Student: The target is a transcriptional regulator from an unclassified Streptomyces, possibly one domain of it.

Target sequence: MNATLASLDAPLRVLRIFAAEFPHLPAPCVRVTTIWPDRLELAFHDDLAAFESWREALDIAPESVSHDVQNGGRTHRLETEVDHAGARLKLVGYTRIPTVDDARSWVGAAS

Starting binder: MSEFEFEIFFIKLYKESDDKYMKVLIKIFLNLLKLLKKTKDPEERKAIEKKIESLEKVIERWKKKNQ

A model of the two together, with the target as the first chain:
């Protein structure tokens, strides 16, 4: 049986609660998908301060945050996943730090 | 505070911190400082400086809470 819109109730309900409770926090990129119908994903690109603001507001333990380095050391990913109000909440933050070897777009002005 | 003294301060903070999450944020901050030193283009420098400023505030708030 194909998922219906009703199967997404938990993440949509939690997102609306967040909109009411945290209107002052930086807006995330939001993802809800039928592949993981209970998941609410909040993503922050090149804004780890926004990631931290949301972690703190949601009282998620710093110890639960994992860190990974991808793309030849050029992309840092922080993420945590917790159950929250009947949804599976995923917070993920990315930031790019180009390496010296990948720095042509950064260094080109100097040459 | 000079750029050199500023960097040394955060290196010391990194070594003294017991919180793995905050150590990761300080390490990213220090990597951004290194990148800024190698970046000449004004627009690219401005974007990096904004990231540095945002992370600095987070790290300072954390430091105050844990003193």
């Amino acid at each position: 049986m194909n998922a219906t819109l009703a199967s997404l109730d938990a993440p949509l309900r939690v997102l609306r609660i967040f909109a009411a409770e945290f209107p002052h926090l930086p807006a995330p990129c939001v993802r809800v998908t039928t592949i993981w119908p209970d998941r609410l994903e909040l993503a922050f690109h090149d804004d780890l301060a926004a990631f931290e603001s949301w972690r703190e507001a949601l009282d998620i333990a710093p110890e639960s945050v994992s860190h990974d380095v991808q793309n030849g050391g050029r992309t840092h990913r922080l993420e945590t996943e917790v159950d929250h109000a009947g949804a599976r909440l995923k917070l993920v933050g990315y930031t790019r730090i180009p390496t010296v070897d990948d720095a042509r777009s950064w260094v080109g002005a100097a040459s | 505070m000079s750029e050199f003294e500023f960097e040394i301060f955060f290196i010391k903070l990194y070594k003294e911190s017991d919180d793995k999450y905050m150590k990761v944020l300080i390490k990213i901050f220090l990597n951004l400082l290194k990148l800024l030193k190698k970046t000449k283009d004004p627009e690219e420098r401005k974007a990096i400086e904004k990231k540095i400023e945002s992370l600095e505030k987070v790290i300072e708030r954390w430091k105050k809470k844990n003193q």

Tutor: Every structure and outcome here is a computed prediction, with no experiment behind it.

Student: Round 1 takes the starting binder as the template. What do D19Y, L25M, I28M and D41E do?

Tutor: They are predicted to weaken binding. Binder Met25 gains target Leu48 and Glu52, while binder Met28 trades target His76 for Thr95, Ile97 and Pro98. The two loop mutations make no lasting contact. The binder shifts, and its Lys51 loses a salt bridge to target Asp46, so extra packing in one place comes with losses elsewhere.

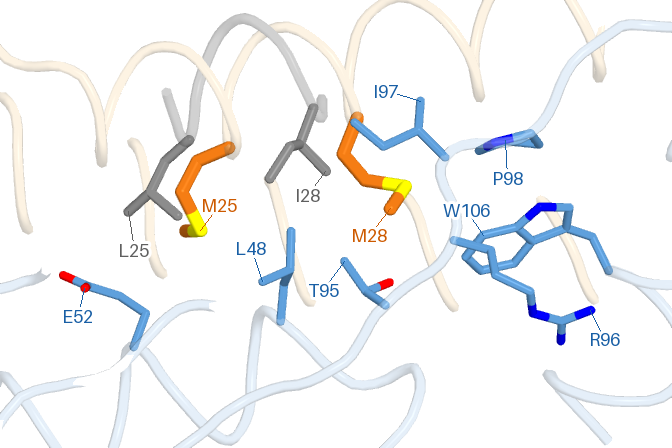
I28M and L25M near target Leu48, Glu52 and Ile97, with old side chains gray, new ones orange and target residues blue. In every panel, a dashed line is a polar contact in that particular model; the description keeps to bonds found in a majority of the models.

Student: What about Y21E, N31D, K51R and S54G in round 2?

Tutor: That variant scores far below the template, with no reliable placement on the target. Binder Tyr21, in helix 2, normally lies against target Phe51, Arg55, Pro62 and Val65 and hydrogen-bonds to Glu52. Glutamate would replace that ring with a negative charge beside an acid. That is a plausible cause, though glycine could also loosen helix 3.

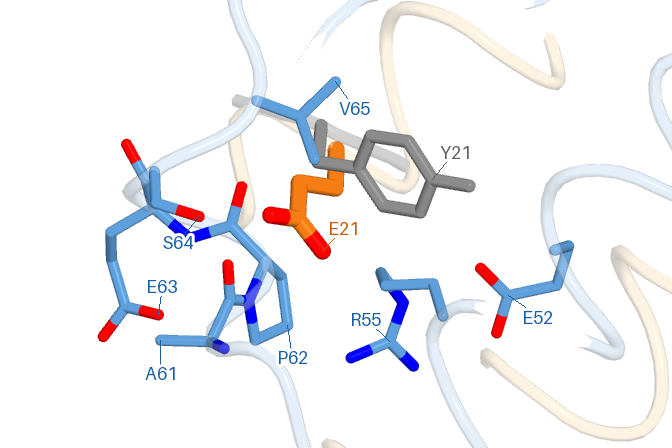
Y21E overlaid on the template's pose, near target Glu52, Arg55 and Val65.

Student: And F10Y, I28V, N31E and V58I in round 3?

Tutor: The modelled interaction gets weaker. The shorter binder Val28 keeps target Leu48 but loses His76, while binder Glu31 adds target Pro98. Binder Ile58 keeps the same partners, and Tyr10 stays outside the interface. The whole binder shifts, so no single mutation can be blamed.

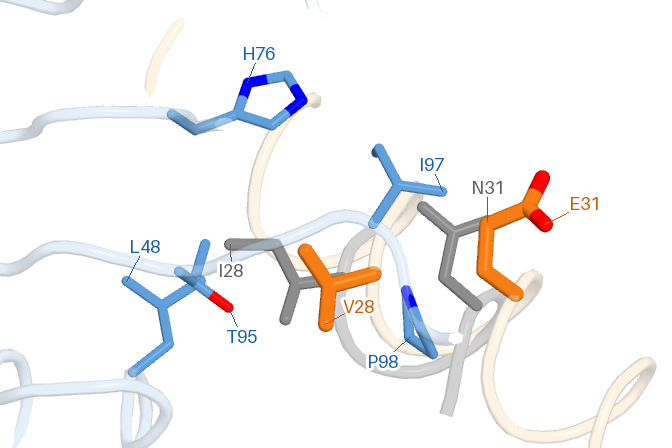
I28V and N31E near target Leu48, His76 and Ile97.

Student: Round 4 pairs L25S with K38L. What happens?

Tutor: The pair is predicted to bind far more weakly, and its position is uncertain. In the template, binder Leu25 only grazes target Leu78, and binder Lys38 rests on target Val100. Serine may remove nonpolar bulk that supports helix 2.

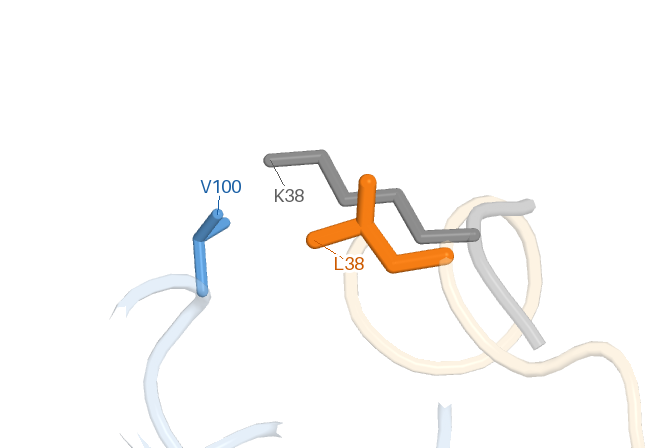
K38L overlaid on the template's pose, beside target Val100.

Student: How do L25K, L35N and V58I fare in round 5?

Tutor: They score far below the template, without a dependable pose. Binder Leu35 ordinarily covers target Ile97 and Pro98, a nonpolar patch that asparagine probably suits poorly. A charge at binder position 25 may add to the cost.

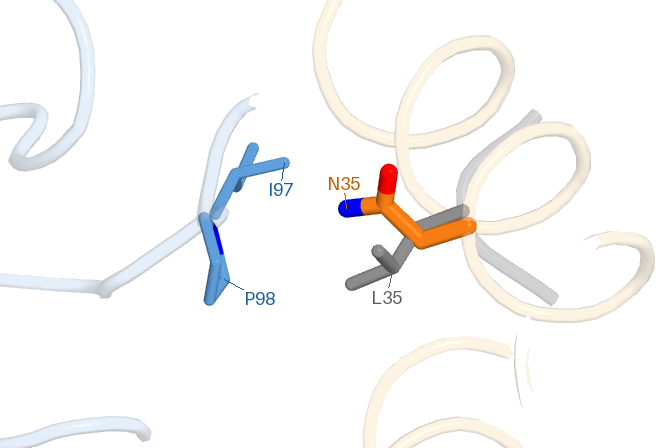
L35N overlaid on the template's pose, beside target Ile97 and Pro98.

Student: What comes of N31S and E44V in round 6?

Tutor: This design is predicted to bind far more tightly and becomes the template. Binder Glu44, in helix 3, lay against target Trp106, whereas valine meets target Ala103 and Arg104. Binder Ser31 still touches target Ile97. The pose shifts, bringing binder Val24 onto target Leu78 and binder Leu25 onto target Leu48 and Glu52. Smaller side chains may let the helices settle better, but neither mutation is tested alone.

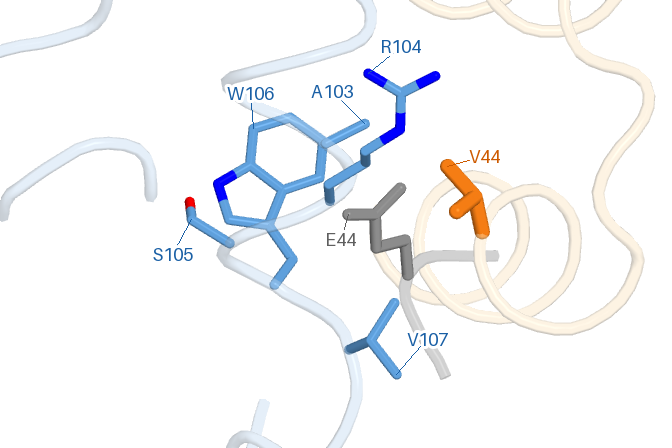
E44V near target Ala103, Arg104 and Trp106.

Student: Round 7 brings I28V, V44K and V58Y. What is the result?

Tutor: Predicted binding is much weaker, and no clear arrangement emerges. All three change contact sites. Valine trims the side chain lying on target Leu48, His76 and Thr95, lysine may repel target Arg104, and tyrosine may crowd target Ala49 and Glu52.

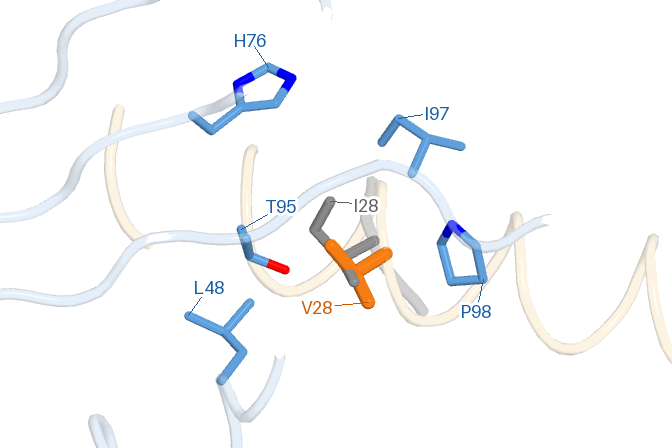
I28V near target Leu48, His76 and Thr95.

Student: And Y21R, V24A and L32H in round 8?

Tutor: The modelled interaction gets far weaker. Binder Arg21 hydrogen-bonds to the target backbone at Pro62, Glu63 and Val65, but abandons the ring's contacts with Phe51, Glu52 and Arg55. Binder Ala24 loses target Leu78, and although binder His32 adds target Pro98, binder Leu25 and Ile28 leave target Leu48. The new hydrogen bonds apparently cannot replace that packing.

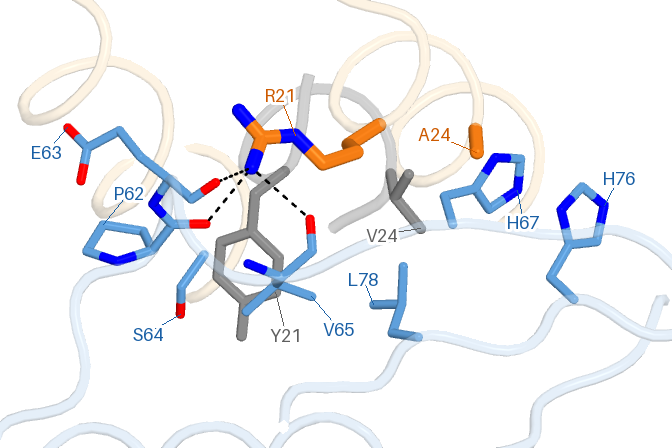
Y21R and V24A near target Pro62, Val65, His67 and Leu78.

Student: What do D19I, K20P, V58I and K63I do in round 9?

Tutor: They are predicted to strengthen binding, and all four enter the template. Binder Asp19 sat near the like charge of target Glu63, and isoleucine now packs against that residue, plausibly relieving repulsion. Binder Pro20 brushes target Val65 and His67 from the start of helix 2, where proline is often tolerated. Binder Ile58 keeps target Ala49 and Glu52, while binder Ile63 has no regular partner.

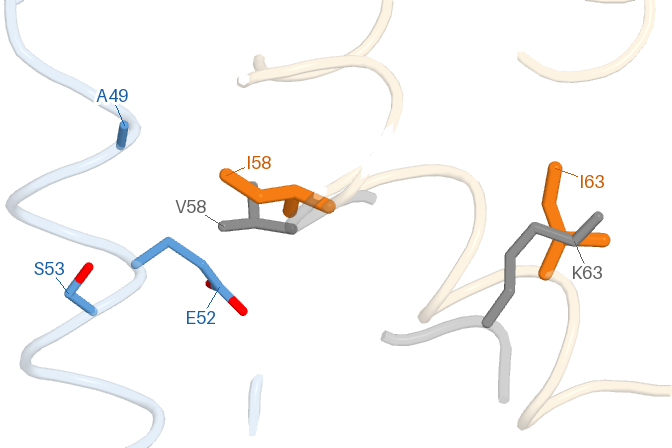
V58I and K63I, with target Ala49, Glu52 and Ser53.

Student: Round 10 has Y21E, L32P, E43W and I48F. How does it compare?

Tutor: It scores far below the template and cannot be placed reliably. The binder again loses its Tyr21 ring. Proline probably disrupts the middle of helix 2, where binder Leu32 meets target Pro98 and Trp106, and the two new aromatic rings may crowd target Trp106 and Val107.

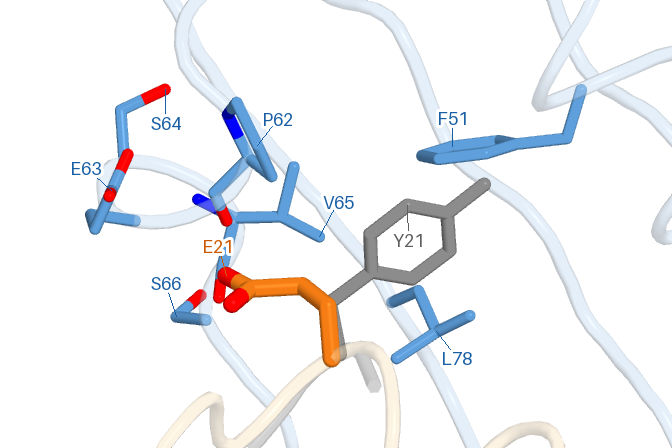
Y21E overlaid on the template's pose, near target Phe51, Val65 and Leu78.

Student: What about L25V, K38E and K51R in round 11?

Tutor: The variant is predicted to bind better, so it becomes the template. Binder Arg51 lies on target Trp106 as lysine did, binder Val25 eases off target Leu48, and binder Glu38 makes no stable contact. Binder Val24 gains target His76. Arginine's flat, charged group may suit the tryptophan ring, but the contacts do not clearly explain the gain.

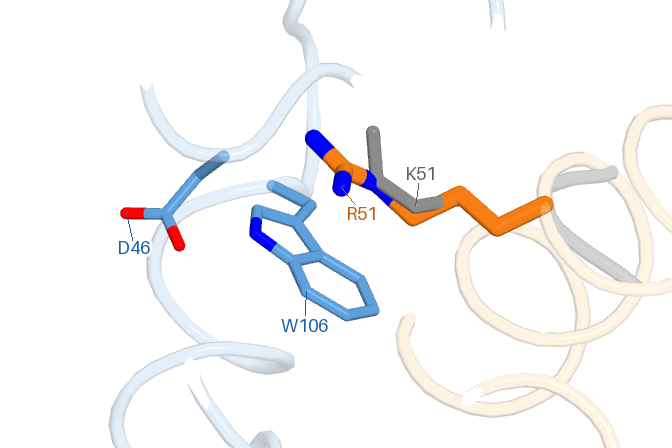
K51R near target Asp46 and Trp106.

Student: And I28M, L32F, P42E and V44E in round 12?

Tutor: Predicted binding is about the same, and the template stays. Binder Met28 and Phe32 keep their predecessors' partners, suggesting room for other nonpolar shapes, while Glu42 remains off the interface. Binder Glu44 and Asp41 form salt bridges with target Arg104 without net benefit. Valine therefore seems not to be essential at position 44.

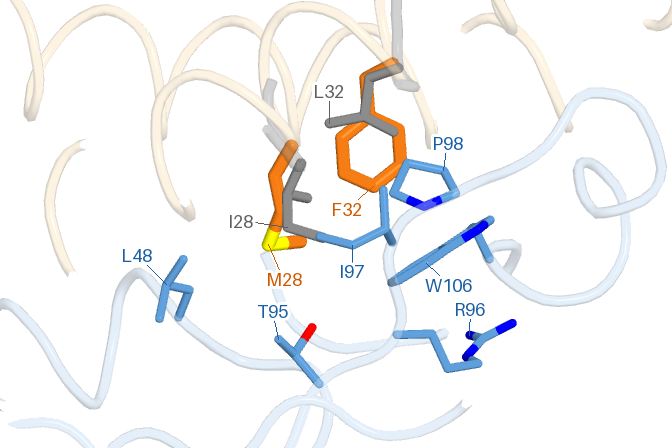
I28M and L32F near target Leu48, Ile97, Pro98 and Trp106.

Student: Round 13 makes Y14F, E16K and K50E. What follows?

Tutor: The design is predicted to bind worse. Neither helix 1 position engages the target, and binder position 50 loses only a glancing touch with target Ser111. The contacts leave this result unexplained.

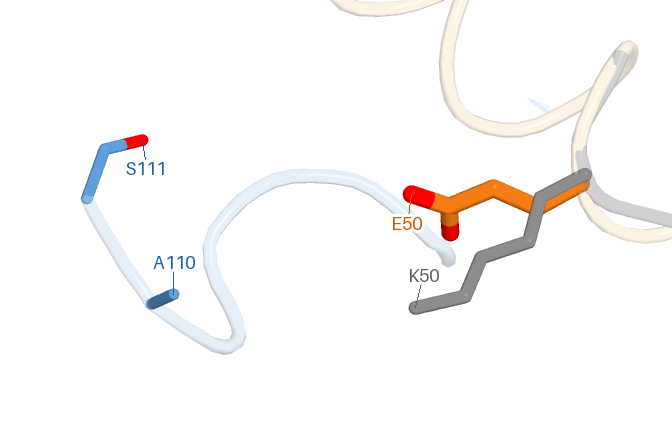
K50E near target Ala110 and Ser111.

Student: How do K27V, S31Q, L32F and W62R fare in round 14?

Tutor: They are predicted to weaken binding greatly. Binder Val27 loses lysine's contacts with target His76 and Ile97. Binder Arg62 gains a salt bridge to target Glu63 but gives up tryptophan's packing and hydrogen bond with target Glu52. Binder Phe32 keeps the same partners, while binder Gln31 presses on target Ile97 and binder Ile28 leaves target Leu48. Together, the losses probably outweigh the new charge pair.

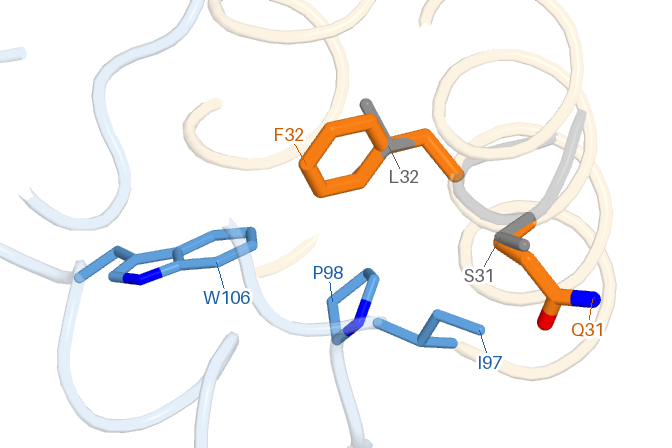
L32F and S31Q near target Ile97, Pro98 and Trp106.

Student: What about V44I, A47S and I58L in round 15?

Tutor: That set scores below the template. Binder Ile44 reaches nothing new, and binder Ser47 adds a hydrogen bond to the backbone of target Ala103. Binder Leu58 loses target Ala49, which valine and isoleucine both reach, so side-chain branching may matter there.

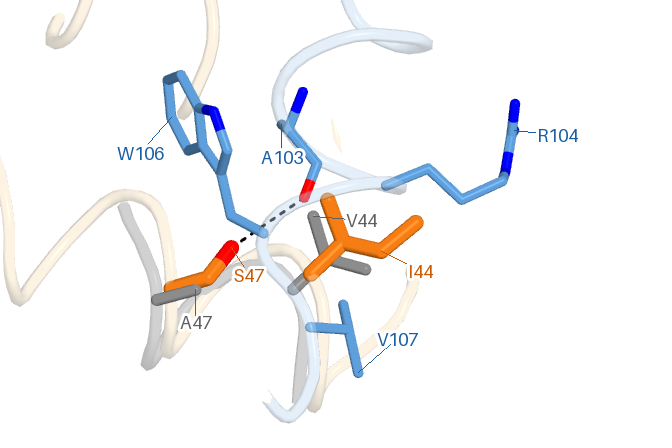
V44I and A47S near target Ala103, Arg104, Trp106 and Val107.

Student: Round 16 combines V44T and R51L. What happens?

Tutor: The modelled interaction weakens. Binder Thr44 keeps target Ala103 but loses Arg104 and Val107. Binder Leu51 still touches target Trp106, though without a positive charge to offer the ring. Either change could be responsible.

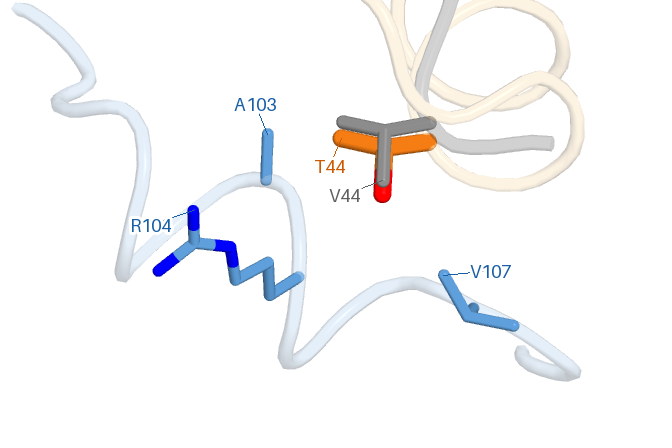
V44T near target Ala103, Arg104 and Val107.

Student: And I19V, R51W, L55Q and R61K in round 17?

Tutor: This variant is predicted to bind far worse. Binder Val19 adds target Pro62, binder Trp51 adds target Asp46 and Pro98, and binder Lys61 keeps the salt bridge to target Glu56. However, binder Gln55 retains little of leucine's contact with target Leu48, and binder Ile28 loses it too. Binder Ile48 also leaves target Trp106. The bulky ring and the polar glutamine may disturb the central packing.

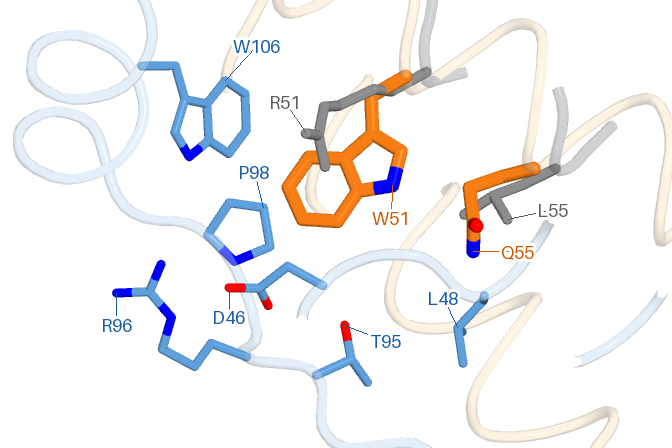
R51W and L55Q near target Asp46, Leu48, Pro98 and Trp106.

Student: What do F6K, I28V, V44E and E60N do in round 18?

Tutor: They score about level with the template, which is kept. Binder Val28 holds target Leu48 but loses Thr95 and Ile97, while binder Glu44 again pairs with target Arg104. These effects may cancel, or both may be small. Binder positions 6 and 60 lie outside the interface.

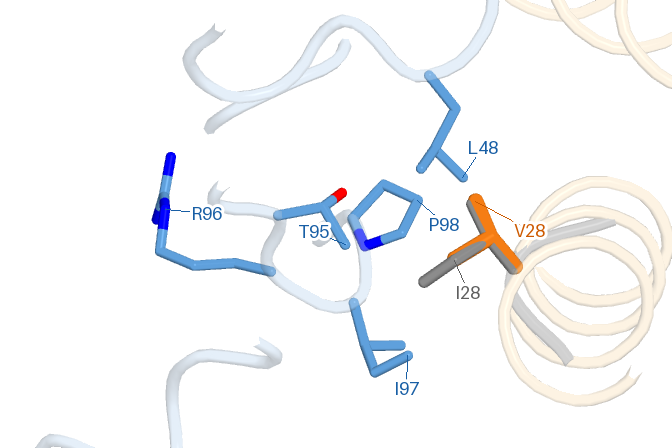
I28V near target Leu48, Thr95 and Ile97.

Student: Which design is best overall?

Tutor: The template from round 11, which is predicted to bind far better than the start. It carries D19I, K20P, L25V, N31S, K38E, E44V, K51R, V58I and K63I.

Final binder: MSEFEFEIFFIKLYKESDIPYMKVVIKIFLSLLKLLKETKDPEVRKAIEKRIESLEKIIERWIKKNQ

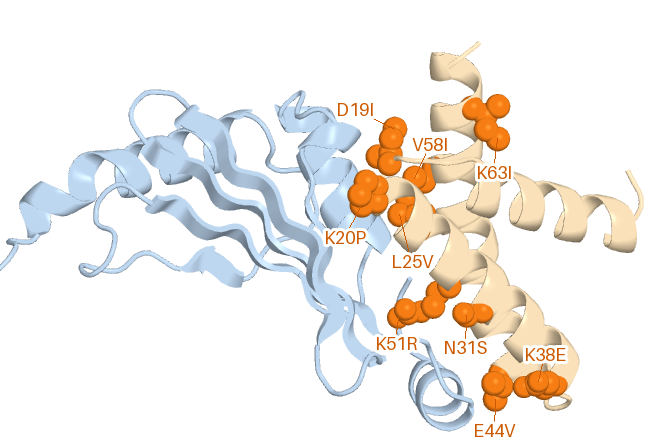
The final complex, with the target pale blue, the binder pale orange and side chains that differ from the start as orange spheres.

Student: So what does this target want from a binder?

Tutor: The predictions favor two helices with a largely nonpolar contact face, though grouped mutations make each preference an inference. On helix 2, they favor binder Tyr21 against target Phe51, Glu52 and Val65, with binder Val24 and the long Lys27 by target His76. Nonpolar binder residues at 28, 32 and 35 cover target Leu48, Ile97 and Pro98, alongside a small serine at binder position 31. In the preceding loop, an uncharged position 19 appears to suit target Glu63.

On helix 3, they favor binder Ala47, Ile48 and a positive residue at 51 around target Trp106, and binder Leu55 and Ile58 over target Leu48 and Ala49. Binder position 44 accepts valine or glutamate. Binder Trp62 hydrogen-bonds to target Glu52, and binder Arg61 and Lys65 pair with target Glu56.

They disfavor a charge at binder position 21, polar residues at 25, 35 or 55, proline in mid-helix, and changes that pull position 28 off target Leu48, even when new contacts appear elsewhere.